# Fitting a nanobody to a secreted actinomycete protein

The nanobody covers a surface where loops run alongside a helix, mixing acidic side chains with nonpolar patches. This surface belongs to a secreted protein from Actinomycetes, and the sequence shown may be just one domain of it.

Target sequence: MDAEIARVVQATGVAWDSMVRAFEAAGGAESSHADLAAAVHPLMVGSGVDNPGWWGQGATVAYEKQIGRRVTGQSSAGDFQVAASRTVDAKTTAGLAGDDSPAAVRDRVGAVITGDATVCLVGEPRVSDTPKRSYWRCSLEDGASLEVAVAPKNQTRVTVTLTVSDMVSAEQRETMRAVLKEILAGL

Starting nanobody: QVQLQQSGGGLVQAGGSLRLSCAASGRSISIYNTGWFRQAPGKEREFVGGIEPLDGSTTYADSVRGRFTISRDDAKATVYLQMNSLKPEDTAVYYCATRIGLFPFTSSTQKGIWGQGTQVTVSS

The predicted pose of the binder on its target:
């Protein structure tokens, strides 16, 4: 079973065959992406999942790949990830004066990301600390994961690293690389 | 914080053309999935067309394919909807919307930010 299909089935509890029947009843390969997404939407609502539109989009993309309508060329084996880093002033980064610890910087960067409505987070962010780094983590609407890691660089500076993991293509990775660099530049 | 400013609507006779603009503030537009949607009175908001980040691949609803064209000007942080051969059925409020994400912006149920809408009226 394709990993993307398995992810949708596991999250929603809807059998893939049920989703395929809905897509084909709407015309399958002869229907637009939008019409296919609309056809599977009632199954996502009926499953009780929090983000039915998001899961419907994922199911539609998976179906389009299965029928060869979306890029059927080489997708890289395994999951893709990307990271970008910036070394910044610990006291002034992310706009709030105050505590310059890695954990304080992590919290301010997390607040910047949470306040950006174009970054489509799902669920609550989770924080953790190790002796070397302070972390903030959250899921994205499309199933990928976003991580902020903050580590000391020197007496006044920290390195902020943003990582997105669990992407399904090199095209997604390169798009997200550009996004991460823009977020870092705004810190 | 990204905000979207729409412009370019109005009244036009059937067969005419209009160009709608959706200007982003605060960030490059090239990293977003941008979608155009429309809502006629008494109807649900429907997808019109979209443009993907970076390479600018476009997708259109069947009802507008061949008549509408989406383009992007990165220097002006603006996405355009060129509407040609307009029909009375195209009368609607048109919305642009953007999101950062791994999937195209093709459904009004996807998360993102929206412009305030622009009225397009096509008279017969």
């Amino acid at each position: 079973m394709d990993a993307e299909i398995a992810r949708v089935v596991q999250a929603t509890g809807v059998a893939w065959d049920s989703m395929v029947r809905a897509f084909e009843a709407a015309g399958g390969a002869e229907s637009s992406h939008a019409d296919l997404a609309a056809a599977v939407h009632p199954l996502m609502v009926g499953s009780g999942v929090d983000n039915p539109g998001w899961w419907g989009q994922g199911a539609t993309v998976a179906y389009e790949k299965q029928i060869g309508r979306r890029v059927t060329g080489q997708s890289s084996a395994g999951d893709f990830q990307v990271a970008a880093s910036r070394t910044v002033d610990a006291k002034t980064t992310a706009g709030l004066a105050g505590d310059d610890s890695p954990a304080a910087v992590r919290d301010r960067v997390g607040a910047v990301i949470t306040g950006d409505a174009t970054v489509c987070l799902v669920g609550e962010p989770r924080v953790s600390d190790t002796p070397k780094r302070s972390y903030w983590r959250c899921s994205l609407e499309d199933g990928a994961s976003l991580e902020v890691a903050v580590a000391p660089k020197n007496q006044t500076r920290v390195t902020v690293t943003l990582t997105v993991s669990d992407m399904v293509s090199a095209e997604q990775r390169e798009t997200m690389r550009a996004v991460l660099k823009e977020i870092l530049a705004g810190l | 914080q990204v905000q979207l400013q729409q412009s370019g609507g109005g009244l036009v006779q059937a067969g005419g053309s209009l160009r709608l603009s959706c200007a982003a503030s605060g960030r490059s537009i090239s990293i977003y999935n941008t979608g155009w949607f429309r809502q006629a009175p008494g109807k649900e908001r429907e997808f019109v067309g979209g443009i993907e980040p970076l390479d600018g691949s476009t997708t259109y609803a069947d009802s507008v394919r061949g008549r509408f064209t989406i383009s992007r000007d990165d220097a002006k942080a603006t996405v355009y909807l060129q509407m040609n051969s307009l029909k009375p059925e195209d009368t609607a409020v048109y919305y642009c919307a953007t999101r950062i994400g791994l999937f195209p912006f093709t459904s009004s149920t996807q998360k993102g930010i929206w412009g305030q809408g622009t009225q397009v009226t096509v008279s017969s």

Numbering runs sequentially along each chain and follows no antibody scheme. All structures and effects on binding come from computer prediction rather than measurement. Each candidate changes the binder and is compared with the baseline, the best design so far.

## p.Leu54Asn

Is the p.Leu54Asn candidate predicted to bind more strongly than the baseline? No, more weakly.

Binder Leu54, in CDR2, rests against Thr175 on the target helix. Polar asparagine may suit that spot less well, but the candidate has no reliable modelled position to confirm this. Leucine stays.

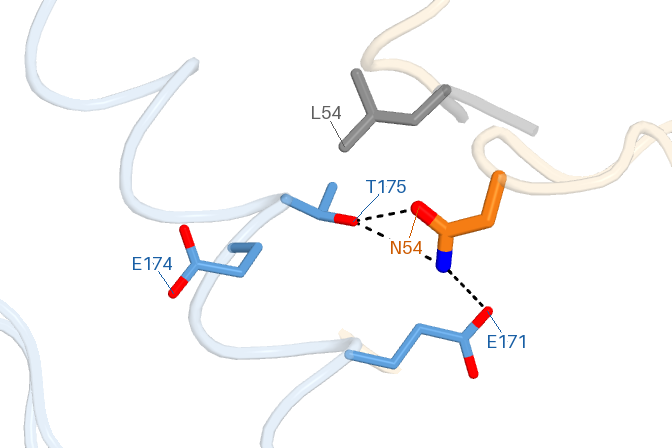
The p.Leu54Asn change near target Glu171, Glu174 and Thr175, with the old side chain gray, the new one orange and target residues blue. In every panel, a dashed line is a polar contact in that particular model; only those that persist from model to model count as bonds in the text.

## p.Gly112Asp

What is the predicted effect of p.Gly112Asp on binding? Strongly negative.

Binder Gly112, in CDR3, only grazes target Ala117 and Cys120. With aspartate, the binder cannot be placed with confidence. Added bulk, negative charge near an acidic surface or lost backbone freedom could each be responsible.

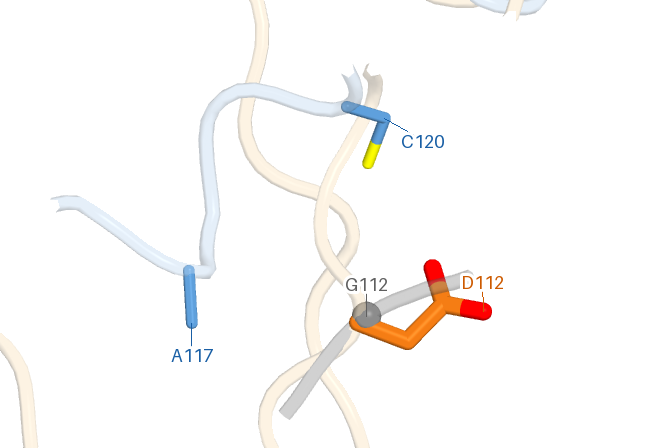
The p.Gly112Asp candidate laid onto the earlier pose, beside target Ala117 and Cys120.

## p.Ile100Thr

Where does p.Ile100Thr stand in predicted binding? Behind the baseline.

Binder Ile100, in CDR3, forms a backbone-to-backbone hydrogen bond with target Thr118 and lies against both it and target Val179. Smaller, more polar threonine probably fills this site poorly, though no dependable complex emerges to show its contacts.

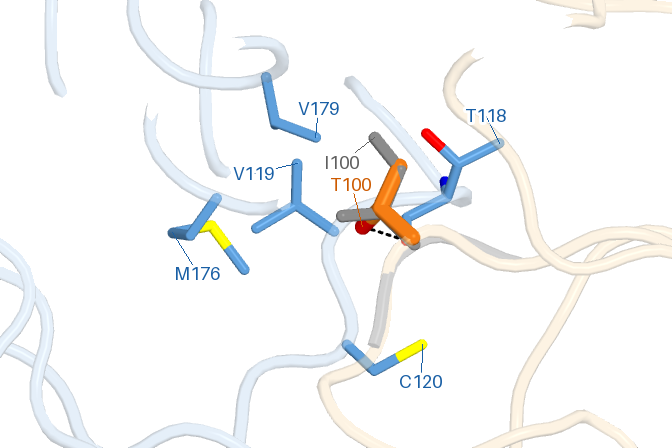
The p.Ile100Thr change among target Thr118, Val119, Cys120, Met176 and Val179.

## p.Lys111Ser

Is p.Lys111Ser expected to keep, gain or lose binding? It is likely to gain binding.

Binder Lys111, in CDR3, leans on target Cys120 and Glu141 and hydrogen-bonds to the backbone of target Leu121. Serine keeps the Cys120 contact and, as the binder shifts, hydrogen-bonds to Glu141 through both backbone and side chain. A short polar residue may allow a closer fit. Ser111 joins the baseline, although the shift brings binder Glu52 and Asp55 near the likewise negative target Glu171.

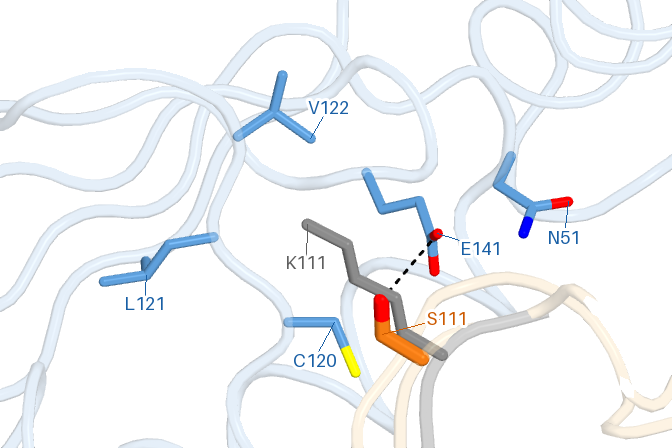
The p.Lys111Ser change with target residues including Cys120, Leu121 and Glu141.

## p.Ile31Thr

Does p.Ile31Thr make a stronger predicted binder than the baseline? No, a weaker one.

Binder Ile31, in CDR1, covers Ala178, Val179 and Glu182 on the target helix. Threonine keeps Ala178 and hydrogen-bonds to Glu182 but gives up Val179. The pose also moves, separating binder Glu52 from target Glu171. The lost nonpolar packing seems to outweigh both the new bond and the eased repulsion.

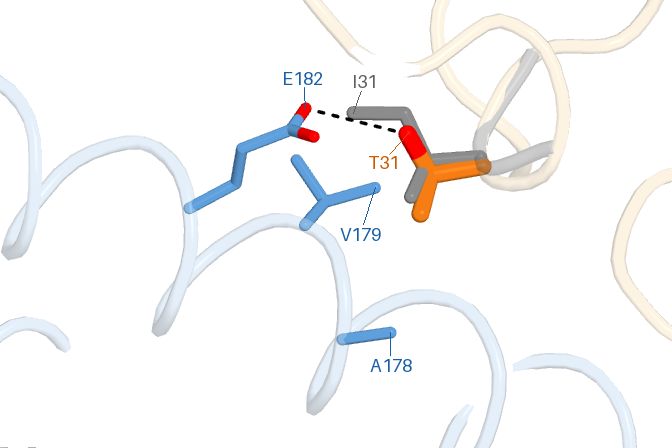
The p.Ile31Thr change by target Ala178, Val179 and Glu182, with the old binder laid onto the new pose.

## p.Asp55Asn

What is the computed effect of p.Asp55Asn on binding? Positive.

Binder Asp55, in CDR2, holds a negative charge close to target Glu171. Asparagine is similar in size but neutral, and its amide donates a hydrogen bond to that glutamate. Turning repulsion into attraction plausibly explains the gain, even though binder Leu54 loses contact with target Thr175. Asn55 is carried forward.

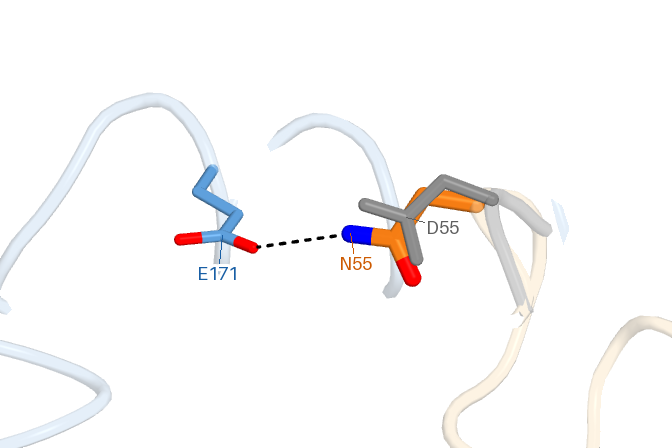
The p.Asp55Asn change by target Glu171, with the old binder laid onto the new pose.

## p.Tyr32Arg

How does p.Tyr32Arg compare in modelled binding? It falls far behind the baseline.

Binder Tyr32, in CDR1, sits against target Thr118. Arginine instead forms a salt bridge with target Glu182, and the binder repositions. Binder Leu54 regains target Thr175, but binder Ile31 leaves target Ala178 and Val179, and binder Gln1 loses a hydrogen bond to the backbone of target Gly115. The bridge apparently cannot repay this disruption.

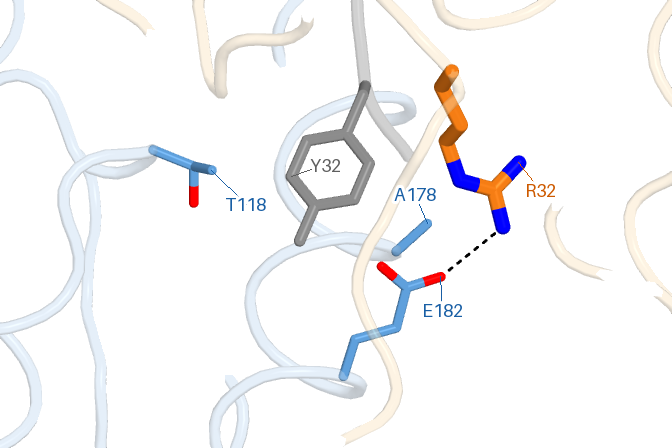
The p.Tyr32Arg change with target Thr118, Ala178 and Glu182.

## p.Ile29Leu/p.Ile113Val

Should p.Ile29Leu/p.Ile113Val keep, gain or lose binding? A gain is predicted.

Binder position 29, in CDR1, has no lasting target contact with either side chain. In CDR3, binder Val113 meets target Ala117 and Thr118 just as isoleucine does. The contacts do not explain the gain, and this candidate cannot separate the changes. Both enter the baseline.

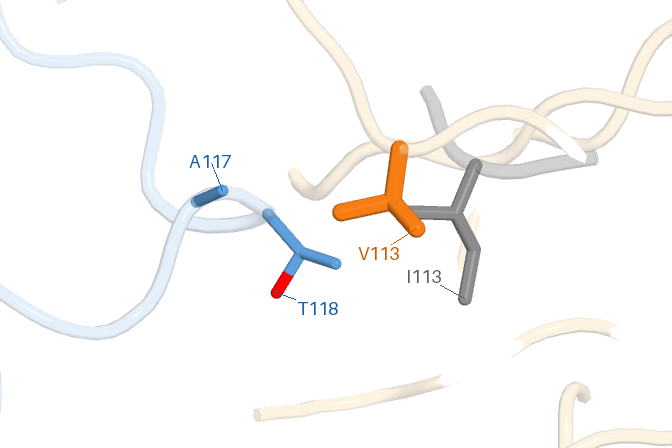
The p.Ile113Val change against target Ala117 and Thr118.

## p.Thr109Asn/p.Gly112Met

Is p.Thr109Asn/p.Gly112Met modelled as a stronger binder than the baseline? No, far weaker.

In CDR3, binder Thr109 brushes target Glu141, while binder Gly112 skims target Ala117 and Cys120. The candidate finds no trustworthy placement. Given the earlier aspartate result, position 112 may have little room for a side chain, although Asn109 could contribute.

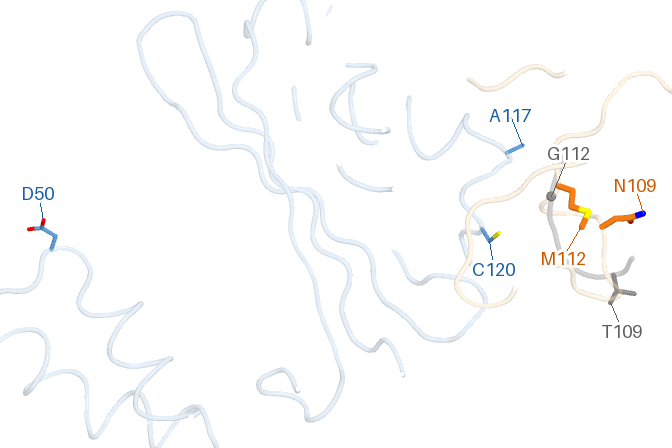
The p.Thr109Asn/p.Gly112Met changes with target Asp50, Ala117 and Cys120.

## p.Arg27Gly/p.Thr106Leu

What effect is p.Arg27Gly/p.Thr106Leu expected to have on binding? A negative one.

Binder Arg27, in CDR1, forms a salt bridge with target Asp116, whereas glycine makes no stable contact. Binder Thr106, in CDR3, has no regular partner, whereas leucine reaches target Arg7. The bridge may be worth more than the new packing, but neither change is tested alone.

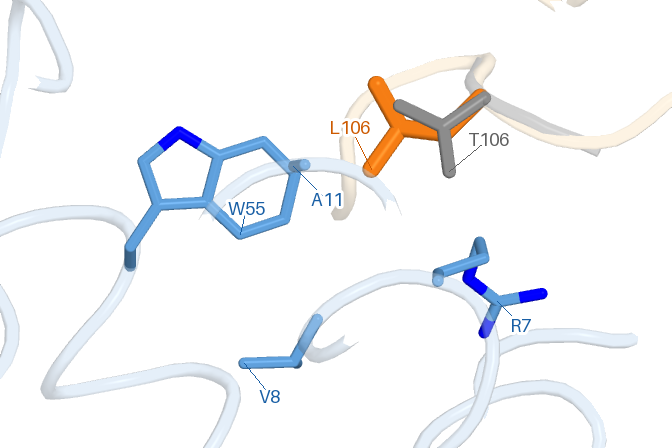
The p.Thr106Leu change near target Arg7, Val8, Ala11 and Trp55, with the old binder laid onto the new pose.

## p.Gly101Ser/p.Val113Ile

Where does p.Gly101Ser/p.Val113Ile land in computed binding? Behind the baseline.

Binder position 101, in CDR3, remains in faint contact with target Asp142, and binder position 113 still meets target Ala117 and Thr118. The losses lie elsewhere: binder framework residue Val2 leaves target Thr118, and binder Phe103 loses its backbone hydrogen bond to target Asp142. Either change might be unsettling its neighbors.

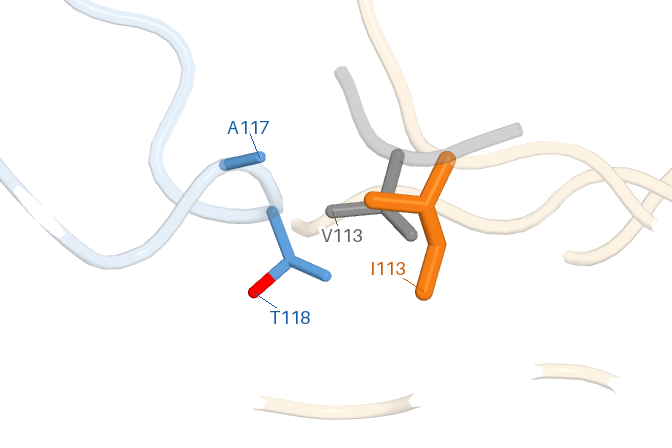
The p.Val113Ile change beside target Ala117 and Thr118.

## p.Gly101Ser

Is p.Gly101Ser alone expected to keep, gain or lose binding? It is likely to keep about the same binding.

Like glycine, serine hardly engages target Asp142. The backbone bond from binder Phe103 to that residue again disappears, at little apparent cost. This points to Ile113 as the previous candidate's liability and suggests that the smaller valine fits better. The baseline retains Gly101.

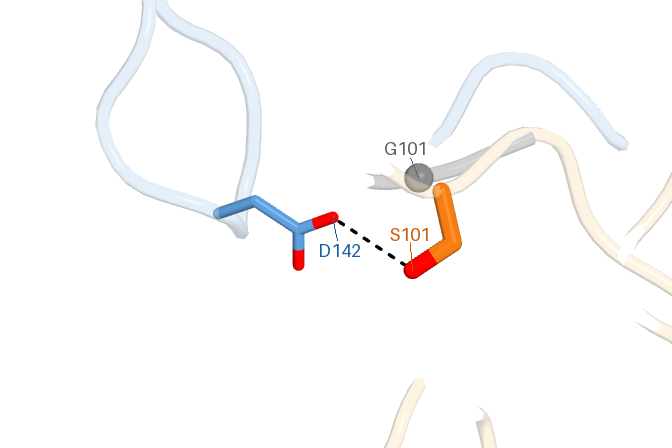
The p.Gly101Ser change next to target Asp142.

## p.Phe103Trp/p.Val113Thr

Is p.Phe103Trp/p.Val113Thr predicted to bind more tightly than the baseline? No, much more weakly.

Binder Phe103, in CDR3, contacts target Trp54 and Asp142. Bulkier tryptophan trades Trp54 for target Val168 and lacks the backbone bond to Asp142. Threonine at binder position 113 scarcely reaches target Ala117 and Thr118, and binder Leu102 loses target Met176. Packing seems to suffer on both sides of the loop, so neither change can be singled out.

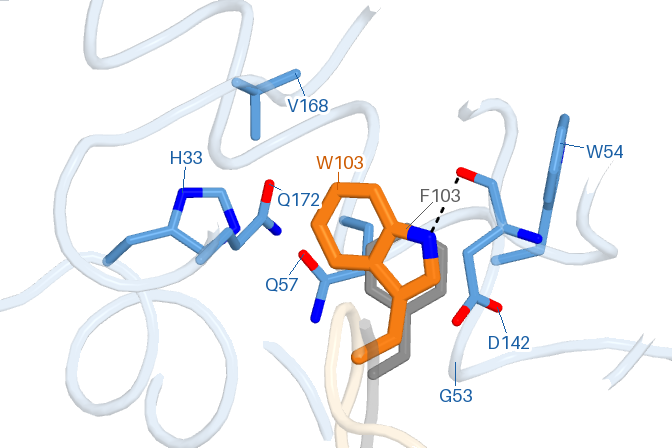
The p.Phe103Trp change among target residues including Trp54, Asp142 and Val168.

## p.Ile100Thr on the updated baseline

What is the modelled effect of p.Ile100Thr on binding now? Strongly negative.

Binder Ile100 now nestles among target Thr118, Val119, Met176 and Val179. Threonine preserves the backbone pairing with Thr118 and adds a hydrogen bond to that residue's backbone, but loses Val119 and Met176. Together with the earlier result, this suggests that nonpolar bulk matters more here than an extra polar bond.

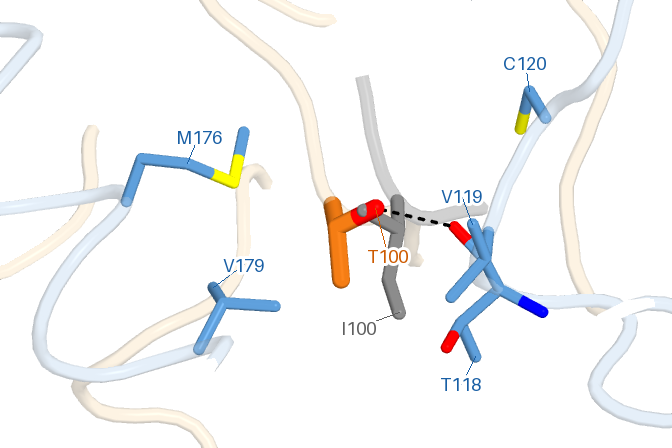
The p.Ile100Thr change with target Thr118, Val119, Cys120, Met176 and Val179.

## p.Thr98Leu

Where does p.Thr98Leu stand in expected binding? Roughly level with the baseline.

Binder position 98, in CDR3, makes only glancing contact with target Thr118 as either threonine or leucine. It probably contributes little to the interface, and Thr98 remains.

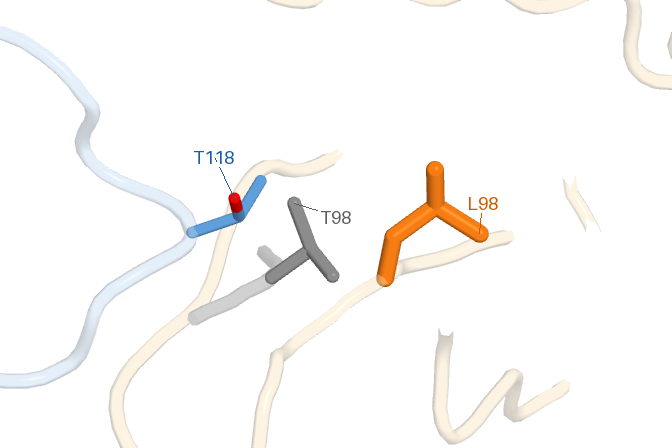
The p.Thr98Leu change near target Thr118.

## p.Arg99Tyr/p.Gly101Leu

Would p.Arg99Tyr/p.Gly101Leu keep, gain or lose binding? A large loss is predicted.

Binder Arg99, in CDR3, lies on target Cys120 and forms salt bridges with target Glu141 and Asp142. Neutral tyrosine merely brushes target Thr118 and Cys120. Binder Leu101, unlike glycine, presses against target Cys120, Leu140, Glu141 and Asp142.

The pose shifts, pairing the backbones of binder Gly112 and target Ala117, while binder Val2 leaves target Thr118 and binder Leu102 leaves target Asp142. Lost charge pairing is a plausible cause, but crowding by leucine may share the blame.

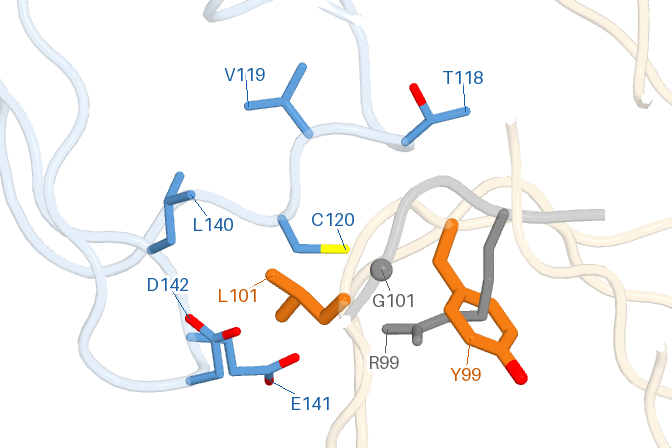
The p.Arg99Tyr/p.Gly101Leu changes with target residues including Cys120, Leu140, Glu141 and Asp142.

## What this target wants from a binder

The best design carries p.Ile29Leu/p.Asp55Asn/p.Lys111Ser/p.Ile113Val. It is predicted to bind far better than the starting nanobody, with a confidently modelled interface.

Final nanobody: QVQLQQSGGGLVQAGGSLRLSCAASGRSLSIYNTGWFRQAPGKEREFVGGIEPLNGSTTYADSVRGRFTISRDDAKATVYLQMNSLKPEDTAVYYCATRIGLFPFTSSTQSGVWGQGTQVTVSS

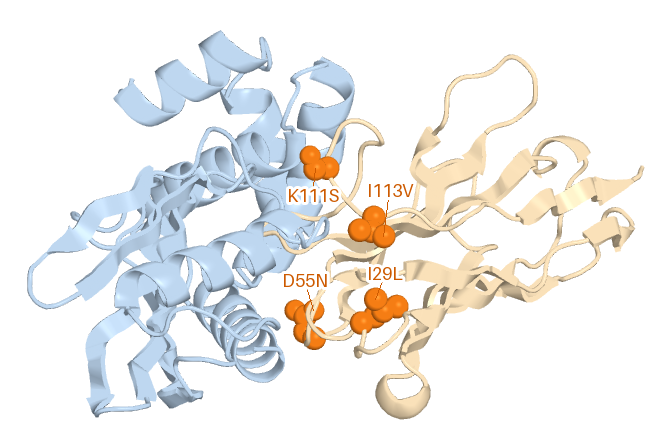
The whole final complex, with the target pale blue, the binder pale orange and side chains that differ from the start as orange spheres.

The predictions favor a nonpolar center: binder Ile100 between target Thr118 and the helix bearing Met176 and Val179, with binder Ile31 and Leu102 also covering that helix. Around target Thr118, they favor aromatic Tyr32 and compact Val113 on the binder. Binder Phe103 extends the packing to target Trp54, though its contribution is not isolated.

At the acidic rim, the predictions favor small, neutral hydrogen-bond donors: binder Ser111 for target Glu141 and binder Asn55 for target Glu171. They also support keeping binder Arg99 opposite target Glu141 and Asp142, and binder Arg27 opposite target Asp116, although that evidence comes from paired changes.

They argue against trading the packing of binder Ile31, Tyr32 or Ile100 for a hydrogen bond or salt bridge, against asparagine at binder position 54, and probably against a large or charged side chain in place of binder Gly112.